Redesigning a minibinder against a bacterial four helix bundle protein

The target is a bacterial four helix bundle protein: MPQSGGGNIKTYRDLVAWQKAISLAEIVYGATRDFPETERFGLVSQMRRAAVSVPANIAEGHGRGRKAEFRRFLGIARGSLFELQTHAELARRLGWLSGDSLNEVRERCHEVDAVLAGLIRAVDKWTA

Starting binder: MLKEFVEFLFDDFRRGKKSARSVIDLLFILRGFSPKDLTPEQRERARQLLDLFVWAAENGELDEFKEWVIREYFQ

Modelled complex:
């Protein structure tokens, strides 16, 4: 049973990294809403899967209980972030994503990437 | 010594008297920084330490994190 130790660490939801990643996923769902219906199981599905995978892997790493596993899942989350950016670029080139929407997705991806990269570096310093 | 103040802050967190964010803010104050006047780089480090704090507390590693903080920043 979890014990209340003060501070009320509630779950991965308290991680800044997770909070920013879930906000990015919300933006991606909005950005893909008006894609062609023929892409519902194509690029829409792929972009949304990648976007959801980012916060999901942060949460998974949080629950693993070992610093090395936390670091590993942060790396997997980062990989999904790069995949998402590739999909967003493709969607823009195919005319399904406006330049403004691509810029918003890209900027939020850069923000989340900076947070993940910094956190990975911090874990590496702690384990060294 | 600042080491004893750091240990007190972590104990306060355990007793529920301070949040993780409050402890991180106070650690920066002990290092001579104002939490409201942090540079972007310092703000990023505070965020990283907060996430590590949260992870450590949830996973039974808070004492190890505390000892690391003392070693890195307050020795």
């Amino acid at each position: 049973m979890p014990q209340s130790g003060g501070g009320n660490i509630k779950t991965y939801r308290d991680l800044v990294a997770w909070q920013k990643a879930i906000s990015l996923a919300e933006i991606v769902y909005g950005a893909t809403r008006d894609f062609p219906e023929t892409e519902r199981f194509g690029l829409v599905s792929q972009m949304r899967r990648a976007a959801v995978s980012v916060p999901a892997n942060i949460a998974e790493g949080h629950g693993r209980g070992r610093k090395a596993e936390f670091r590993r899942f942060l790396g997997i989350a980062r990989g999904s972030l790069f995949e998402l950016q590739t999909h967003a670029e493709l969607a823009r080139r195919l005319g399904w994503l406006s330049g403004d929407s691509l810029n918003e997705v890209r900027e939020r991806c850069h923000e989340v990437d900076a947070v993940l990269a910094g956190l990975i570096r911090a874990v590496d310093k702690w384990t060294a | 010594m600042l080491k004893e103040f750091v240990e007190f802050l972590f104990d306060d967190f355990r007793r529920g008297k301070k949040s993780a964010r409050s402890v991180i803010d106070l650690l920066f104050i002990l290092r001579g920084f104002s939490p409201k006047d942090l540079t972007p780089e310092q703000r990023e480090r505070a965020r990283q330490l907060l996430d590590l704090f949260v992870w450590a507390a949830e996973n039974g590693e808070l004492d190890e994190f505390k000892e690391w903080v003392i070693r890195e920043y307050f020795q």

Nothing here is measured: structures and effects on binding alike are computed predictions.

1. Binder Glu58, in helix 3, rests against target His62. What does E58V do to the interaction?

Result: Nothing notable; the predicted interaction holds. Valine also reaches His62, so this contact seems not to need a charge. The parent sequence, the best design so far, stays unchanged.

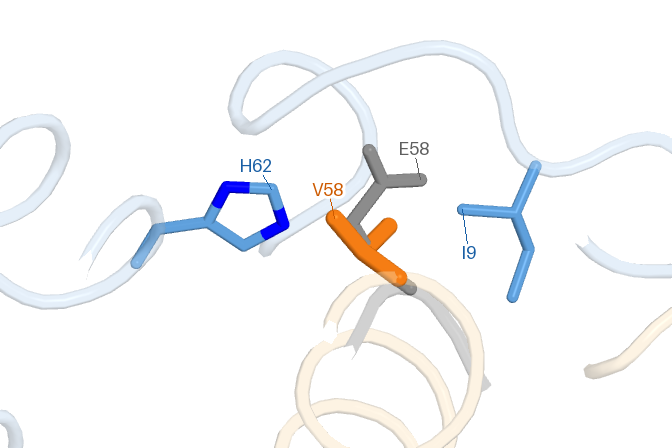
E58V near target Ile9 and His62, with the old side chain gray, the new one orange and target residues blue. Only one of the repeated predictions is pictured each time, with dashes for its possible hydrogen bonds; the discussion ignores those that don't recur across predictions.

2. Binder Arg47, in helix 3, touches target Val16. Does R47Y push affinity up or down?

Result: Predicted affinity goes far up. Tyrosine meets target Val16 and Lys20, while binder Trp55 gains a hydrogen bond to the backbone of target Arg64. An uncharged ring probably suits this nonpolar, lysine-flanked patch better than another positive charge. R47Y is kept.

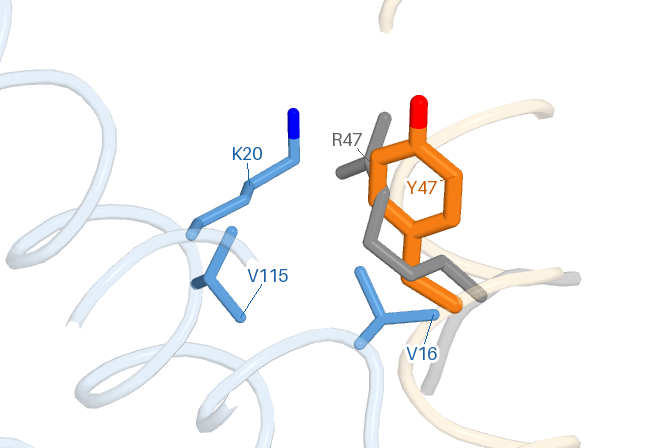
R47Y beside target Val16, Lys20 and Val115.

3. Binder Ala20, in helix 2, has no lasting target contact; Trp55, in helix 3, lies among target His62, Gly65, Arg66, Lys67, Phe70 and Trp126. How would binding shift with A20P and W55F?

Result: It is predicted to strengthen. Phenylalanine keeps those neighbors without the Arg64 hydrogen bond, Pro20 stays off the interface, and binder Trp68 gains a hydrogen bond to the backbone of target Lys125. The smaller ring may fit better, though either replacement could be responsible. Both carry forward.

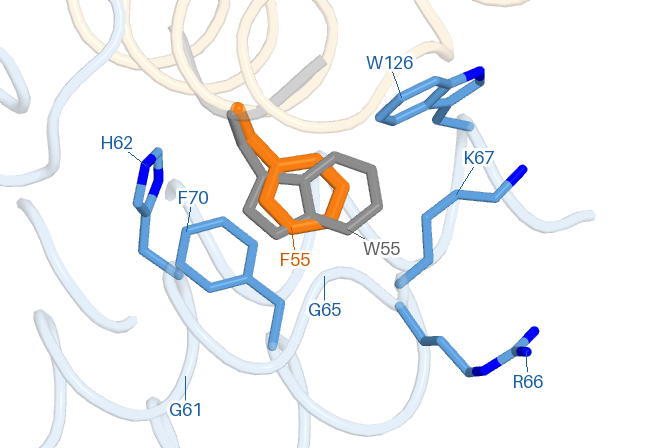
W55F among target His62, Lys67, Phe70 and Trp126.

4. Binder Arg45, in helix 3, sits near the like charge of target Lys125. How would R45P change the interaction?

Result: It is expected to weaken it. Proline removes the repulsion but makes no steady contact, and it probably distorts the main binding helix, since it cannot donate a backbone hydrogen bond. Arg45 stays.

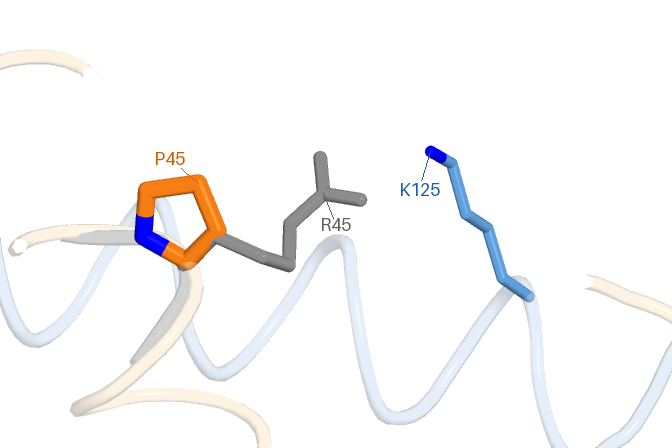
R45P near target Lys125.

5. Binder Asn59, in helix 3, touches target Gly65; Glu61, in helix 4, forms a salt bridge with target Lys67 and leans on Trp126. Is N59H with E61M beneficial, detrimental or neutral?

Result: Beneficial, by prediction. His59 keeps Gly65 and hydrogen-bonds to the backbone of target His62, while Met61 lies against Lys67 and Trp126. Binder Glu64 also reaches Trp126, and binder Glu72 loses its salt bridge to target Lys125. The hydrogen bond, the nonpolar packing or both may explain the gain. Both replacements are kept.

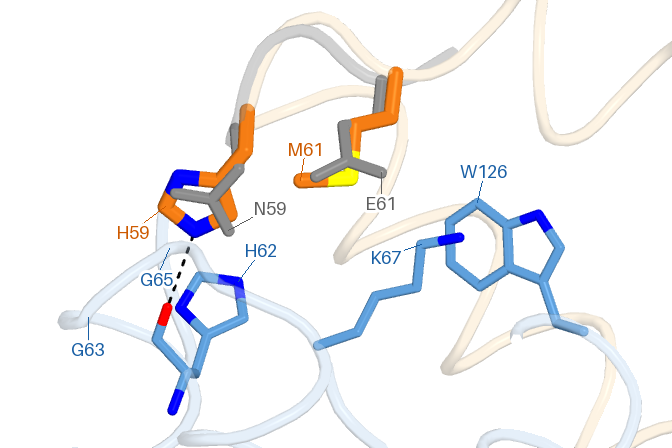
N59H and E61M beside target His62, Gly65, Lys67 and Trp126.

6. Binder Pro20 is off the interface, while Gln48, in helix 3, meets target Gly118 and Ala122. Do P20Q and Q48Y help or harm binding?

Result: Neither, really, in the model. Gln20 grazes target Asp14, and Tyr48 adds target Leu119. Other contacts form, but binder Leu52 loses target Val123, so gains and losses may cancel. The parent sequence stands.

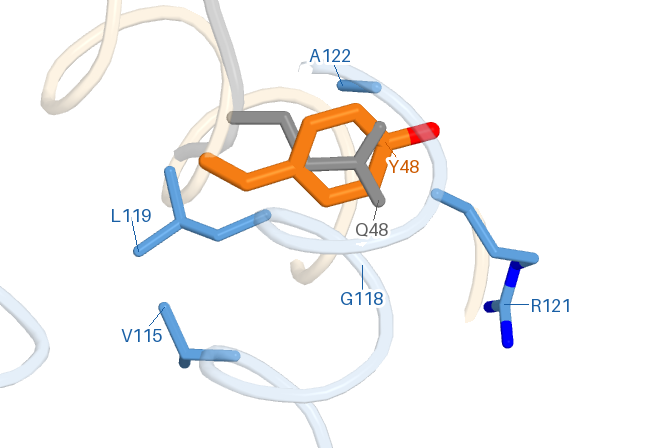
Q48Y beside target Gly118, Leu119 and Ala122.

7. Binder Arg21, in helix 2, has no stable target contact; Leu52, in helix 3, nestles among target Leu119, Ala122, Val123 and Trp126. What do R21Q and L52E do to the interaction?

Result: They greatly loosen the predicted interaction, and the binder can no longer be placed reliably on the target. Burying a carboxylate in that hydrophobic patch is the likely cause, although R21Q may contribute. The variant is dropped.

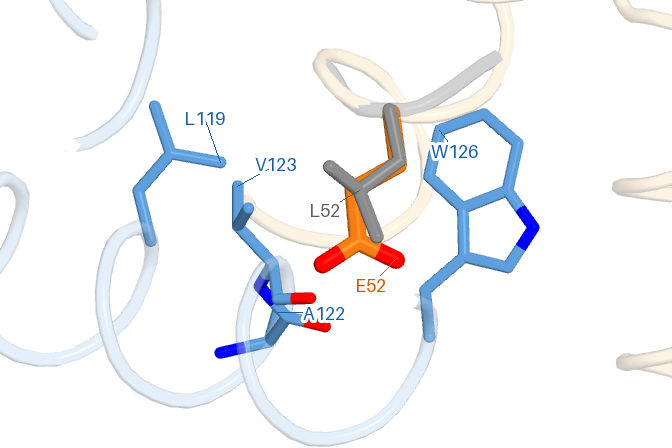
L52E, laid onto the earlier design's pose, among target Leu119, Ala122, Val123 and Trp126.

8. Binder Phe55 fills the site between target His62, Phe70 and Trp126; Glu64, in helix 4, pairs with target Lys67 and touches Trp126. Would you expect F55Y with E64G to raise or lower affinity?

Result: Computed affinity falls. Tyr55 hydrogen-bonds to the backbone of target Arg64, Arg66 and Lys67 but loses packing against Gly65 and Arg66. Gly64 gives up the salt bridge and only brushes Trp126. The cost may lie in burying a hydroxyl, in the lost contacts, or in glycine loosening the helix. Neither replacement is kept.

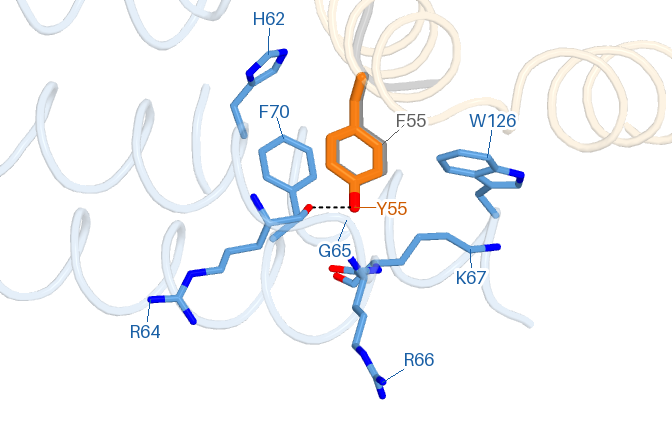
F55Y among target His62, Arg64, Arg66, Lys67, Phe70 and Trp126.

9. Binder Val54, in helix 3, touches target Asp14 and Leu15; Trp68, in helix 4, lies against target Lys125 and Trp126. How would binding shift with V54I and W68F?

Result: It is predicted not to shift. Both new side chains keep those neighbors, though the hydrogen bond to the Lys125 backbone disappears. Similar hydrophobic shapes apparently suffice. The parent sequence remains.

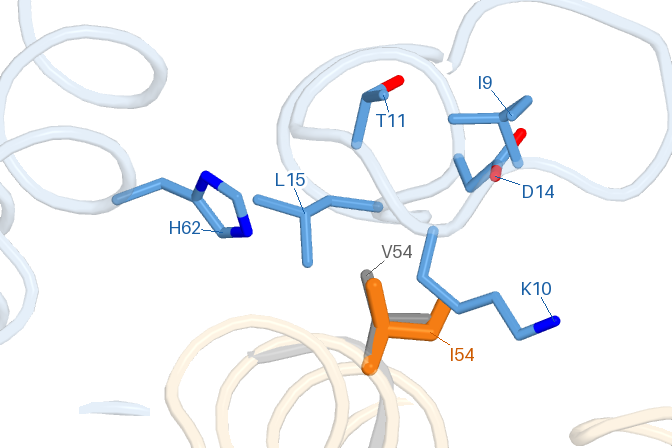
V54I near target Asp14, Leu15 and His62.

10. Binder Arg21 is off the interface, and Trp68 contacts target Lys125 and Trp126. How would R21K with W68F change the interaction?

Result: The modelled interaction hardly changes. Lys21 finds no target partner, and Phe68 keeps the packing without the hydrogen bond. Binder Glu72 regains its salt bridge to Lys125, perhaps compensating. The variant is set aside.

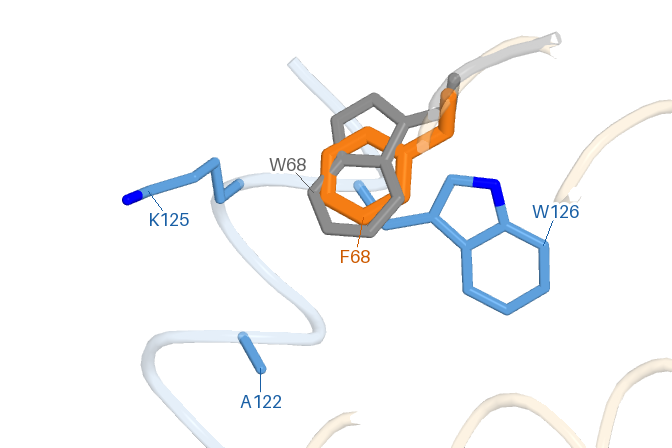
W68F beside target Ala122, Lys125 and Trp126.

11. Binder Leu50, in helix 3, just grazes target Val16, while Val54 meets target Asp14 and Leu15. Which label fits L50M with V54H: beneficial, detrimental or neutral?

Result: Neutral, by prediction. Met50 remains marginal, and His54 keeps Asp14 but loses Leu15. These positions seem to lie on a tolerant rim of the interface. Neither replacement carries forward.

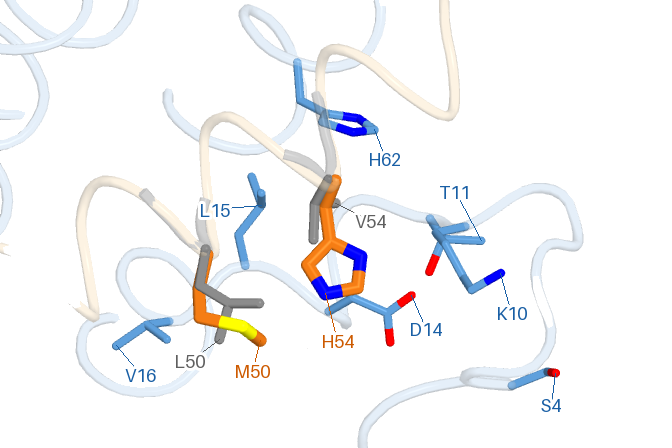
V54H and L50M near target Asp14, Leu15 and Val16.

12. Neither binder Arg21 nor Phe53, in helix 3, holds a steady target contact. Do R21M and F53R help or harm binding?

Result: They severely harm predicted binding. Neither new residue engages the target, so contacts do not explain this. Phe53 may support the binder's own core, where arginine would be disruptive, but R21M cannot be excluded. The parent sequence stands.

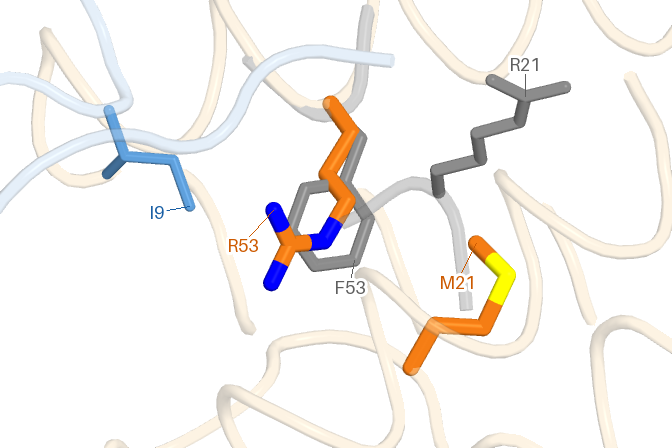
R21M and F53R with target Ile9, the old binder laid onto the new pose.

13. Binder Met61 lies against target Lys67 and Trp126. What does M61N do to the interaction?

Result: It loosens the predicted interaction. Asparagine touches only Trp126, and a short polar side chain probably covers this surface less well than a long nonpolar one. Met61 stays.

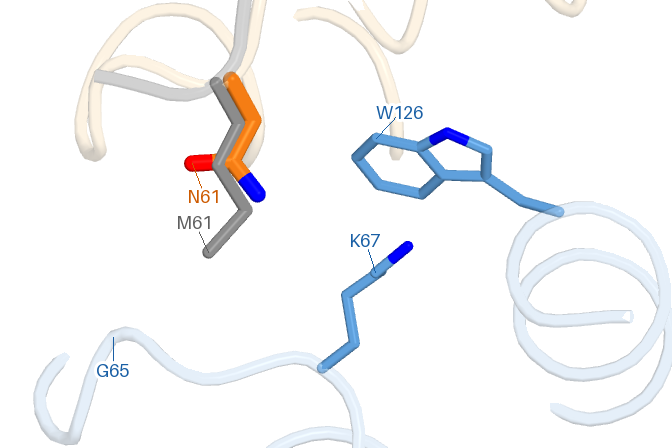
M61N near target Gly65, Lys67 and Trp126.

14. Binder Gln48 rests on target Gly118 and Ala122. Does Q48A move affinity up or down?

Result: Up, in the model. Alanine meets target Leu119, and binder Glu44 now touches target Ala114 and Gly118 and forms a salt bridge with Arg121. A small, helix-favoring residue may let helix 3 settle closer, although tyrosine is tolerated here in variant 6, so size is probably not the whole story. Q48A is kept.

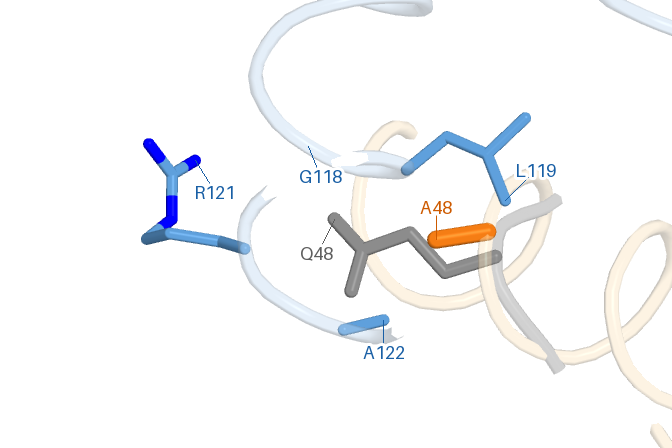
Q48A beside target Gly118, Leu119, Arg121 and Ala122.

15. Binder Glu44, in helix 3, contacts target Ala114, Gly118 and Arg121; Phe65, in helix 4, leans on target Trp126. How would binding shift with E44Q and F65L?

Result: It is expected to stay about the same. Gln44 keeps Ala114 and trades Gly118 and the salt bridge for packing on target Val115 and a hydrogen bond to its backbone, perhaps an even exchange. Leu65 still reaches Trp126. The parent sequence remains.

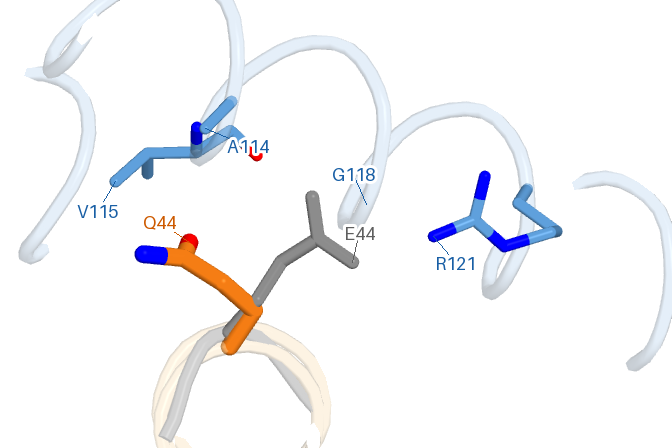
E44Q near target Ala114, Val115, Gly118 and Arg121.

16. Binder Trp68 touches target Lys125 and Trp126 and hydrogen-bonds to the Lys125 backbone. Is W68F alone beneficial, detrimental or neutral?

Result: Neutral, as computed. Phenylalanine keeps both neighbors, and binder Met61 picks up contact with target Lys67 again. The lost hydrogen bond appears dispensable. Trp68 stays.

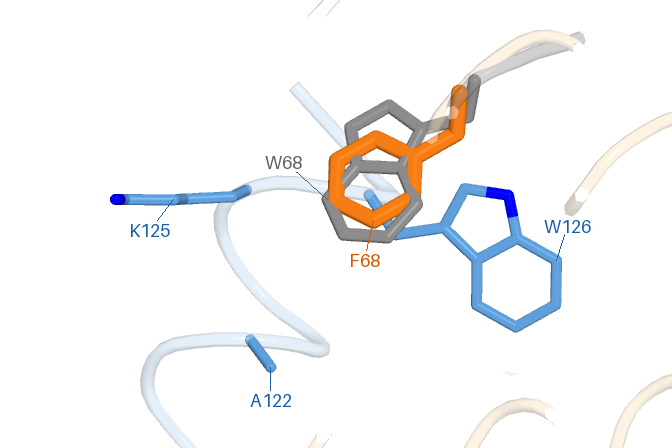
W68F against target Ala122, Lys125 and Trp126.

The best design is variant 14, which carries A20P, R47Y, Q48A, W55F, N59H and E61M and is predicted to bind far better than the starting binder.

Final sequence: MLKEFVEFLFDDFRRGKKSPRSVIDLLFILRGFSPKDLTPEQRERAYALLDLFVFAAEHGMLDEFKEWVIREYFQ

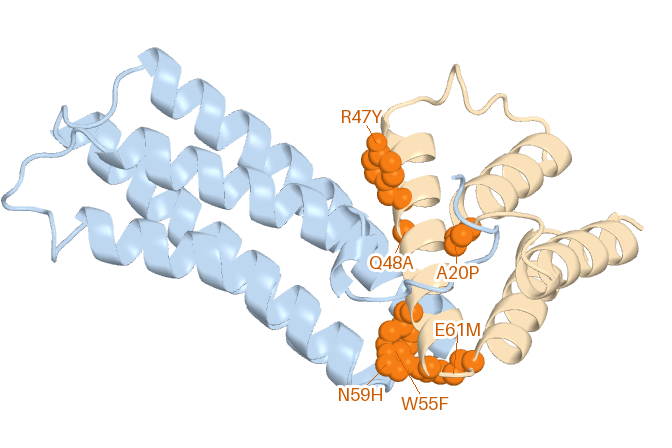
The final complex, with the target pale blue, the binder pale orange and side chains that differ from the start as orange spheres.

The predictions favor a largely hydrophobic face on binder helices 3 and 4. Its main features are tyrosine at 47 against target Val16 and Lys20, alanine at 48 by target Leu119, leucine at 52 in the patch from target Leu119 to Trp126, and probably phenylalanine at 55 beside target Phe70. Target Trp126 is best surrounded by a long nonpolar side chain at binder position 61, with hydrophobic residues at 65 and 68.

Polar contacts complete the modelled interface. Binder Asp51, never varied, hydrogen-bonds to the backbone of target Val16 and Ala17, and binder His59 to that of target His62. Binder Glu44 and Glu64 pair with target Arg121 and Lys67, respectively.

Binder positions 44, 50, 54 and 58 tolerate the replacements tried. The predictions argue against proline within helix 3 and a short polar residue at 61. On the evidence of paired replacements only, they also disfavor charge at 52 or 53, and tyrosine at 55 combined with glycine at 64.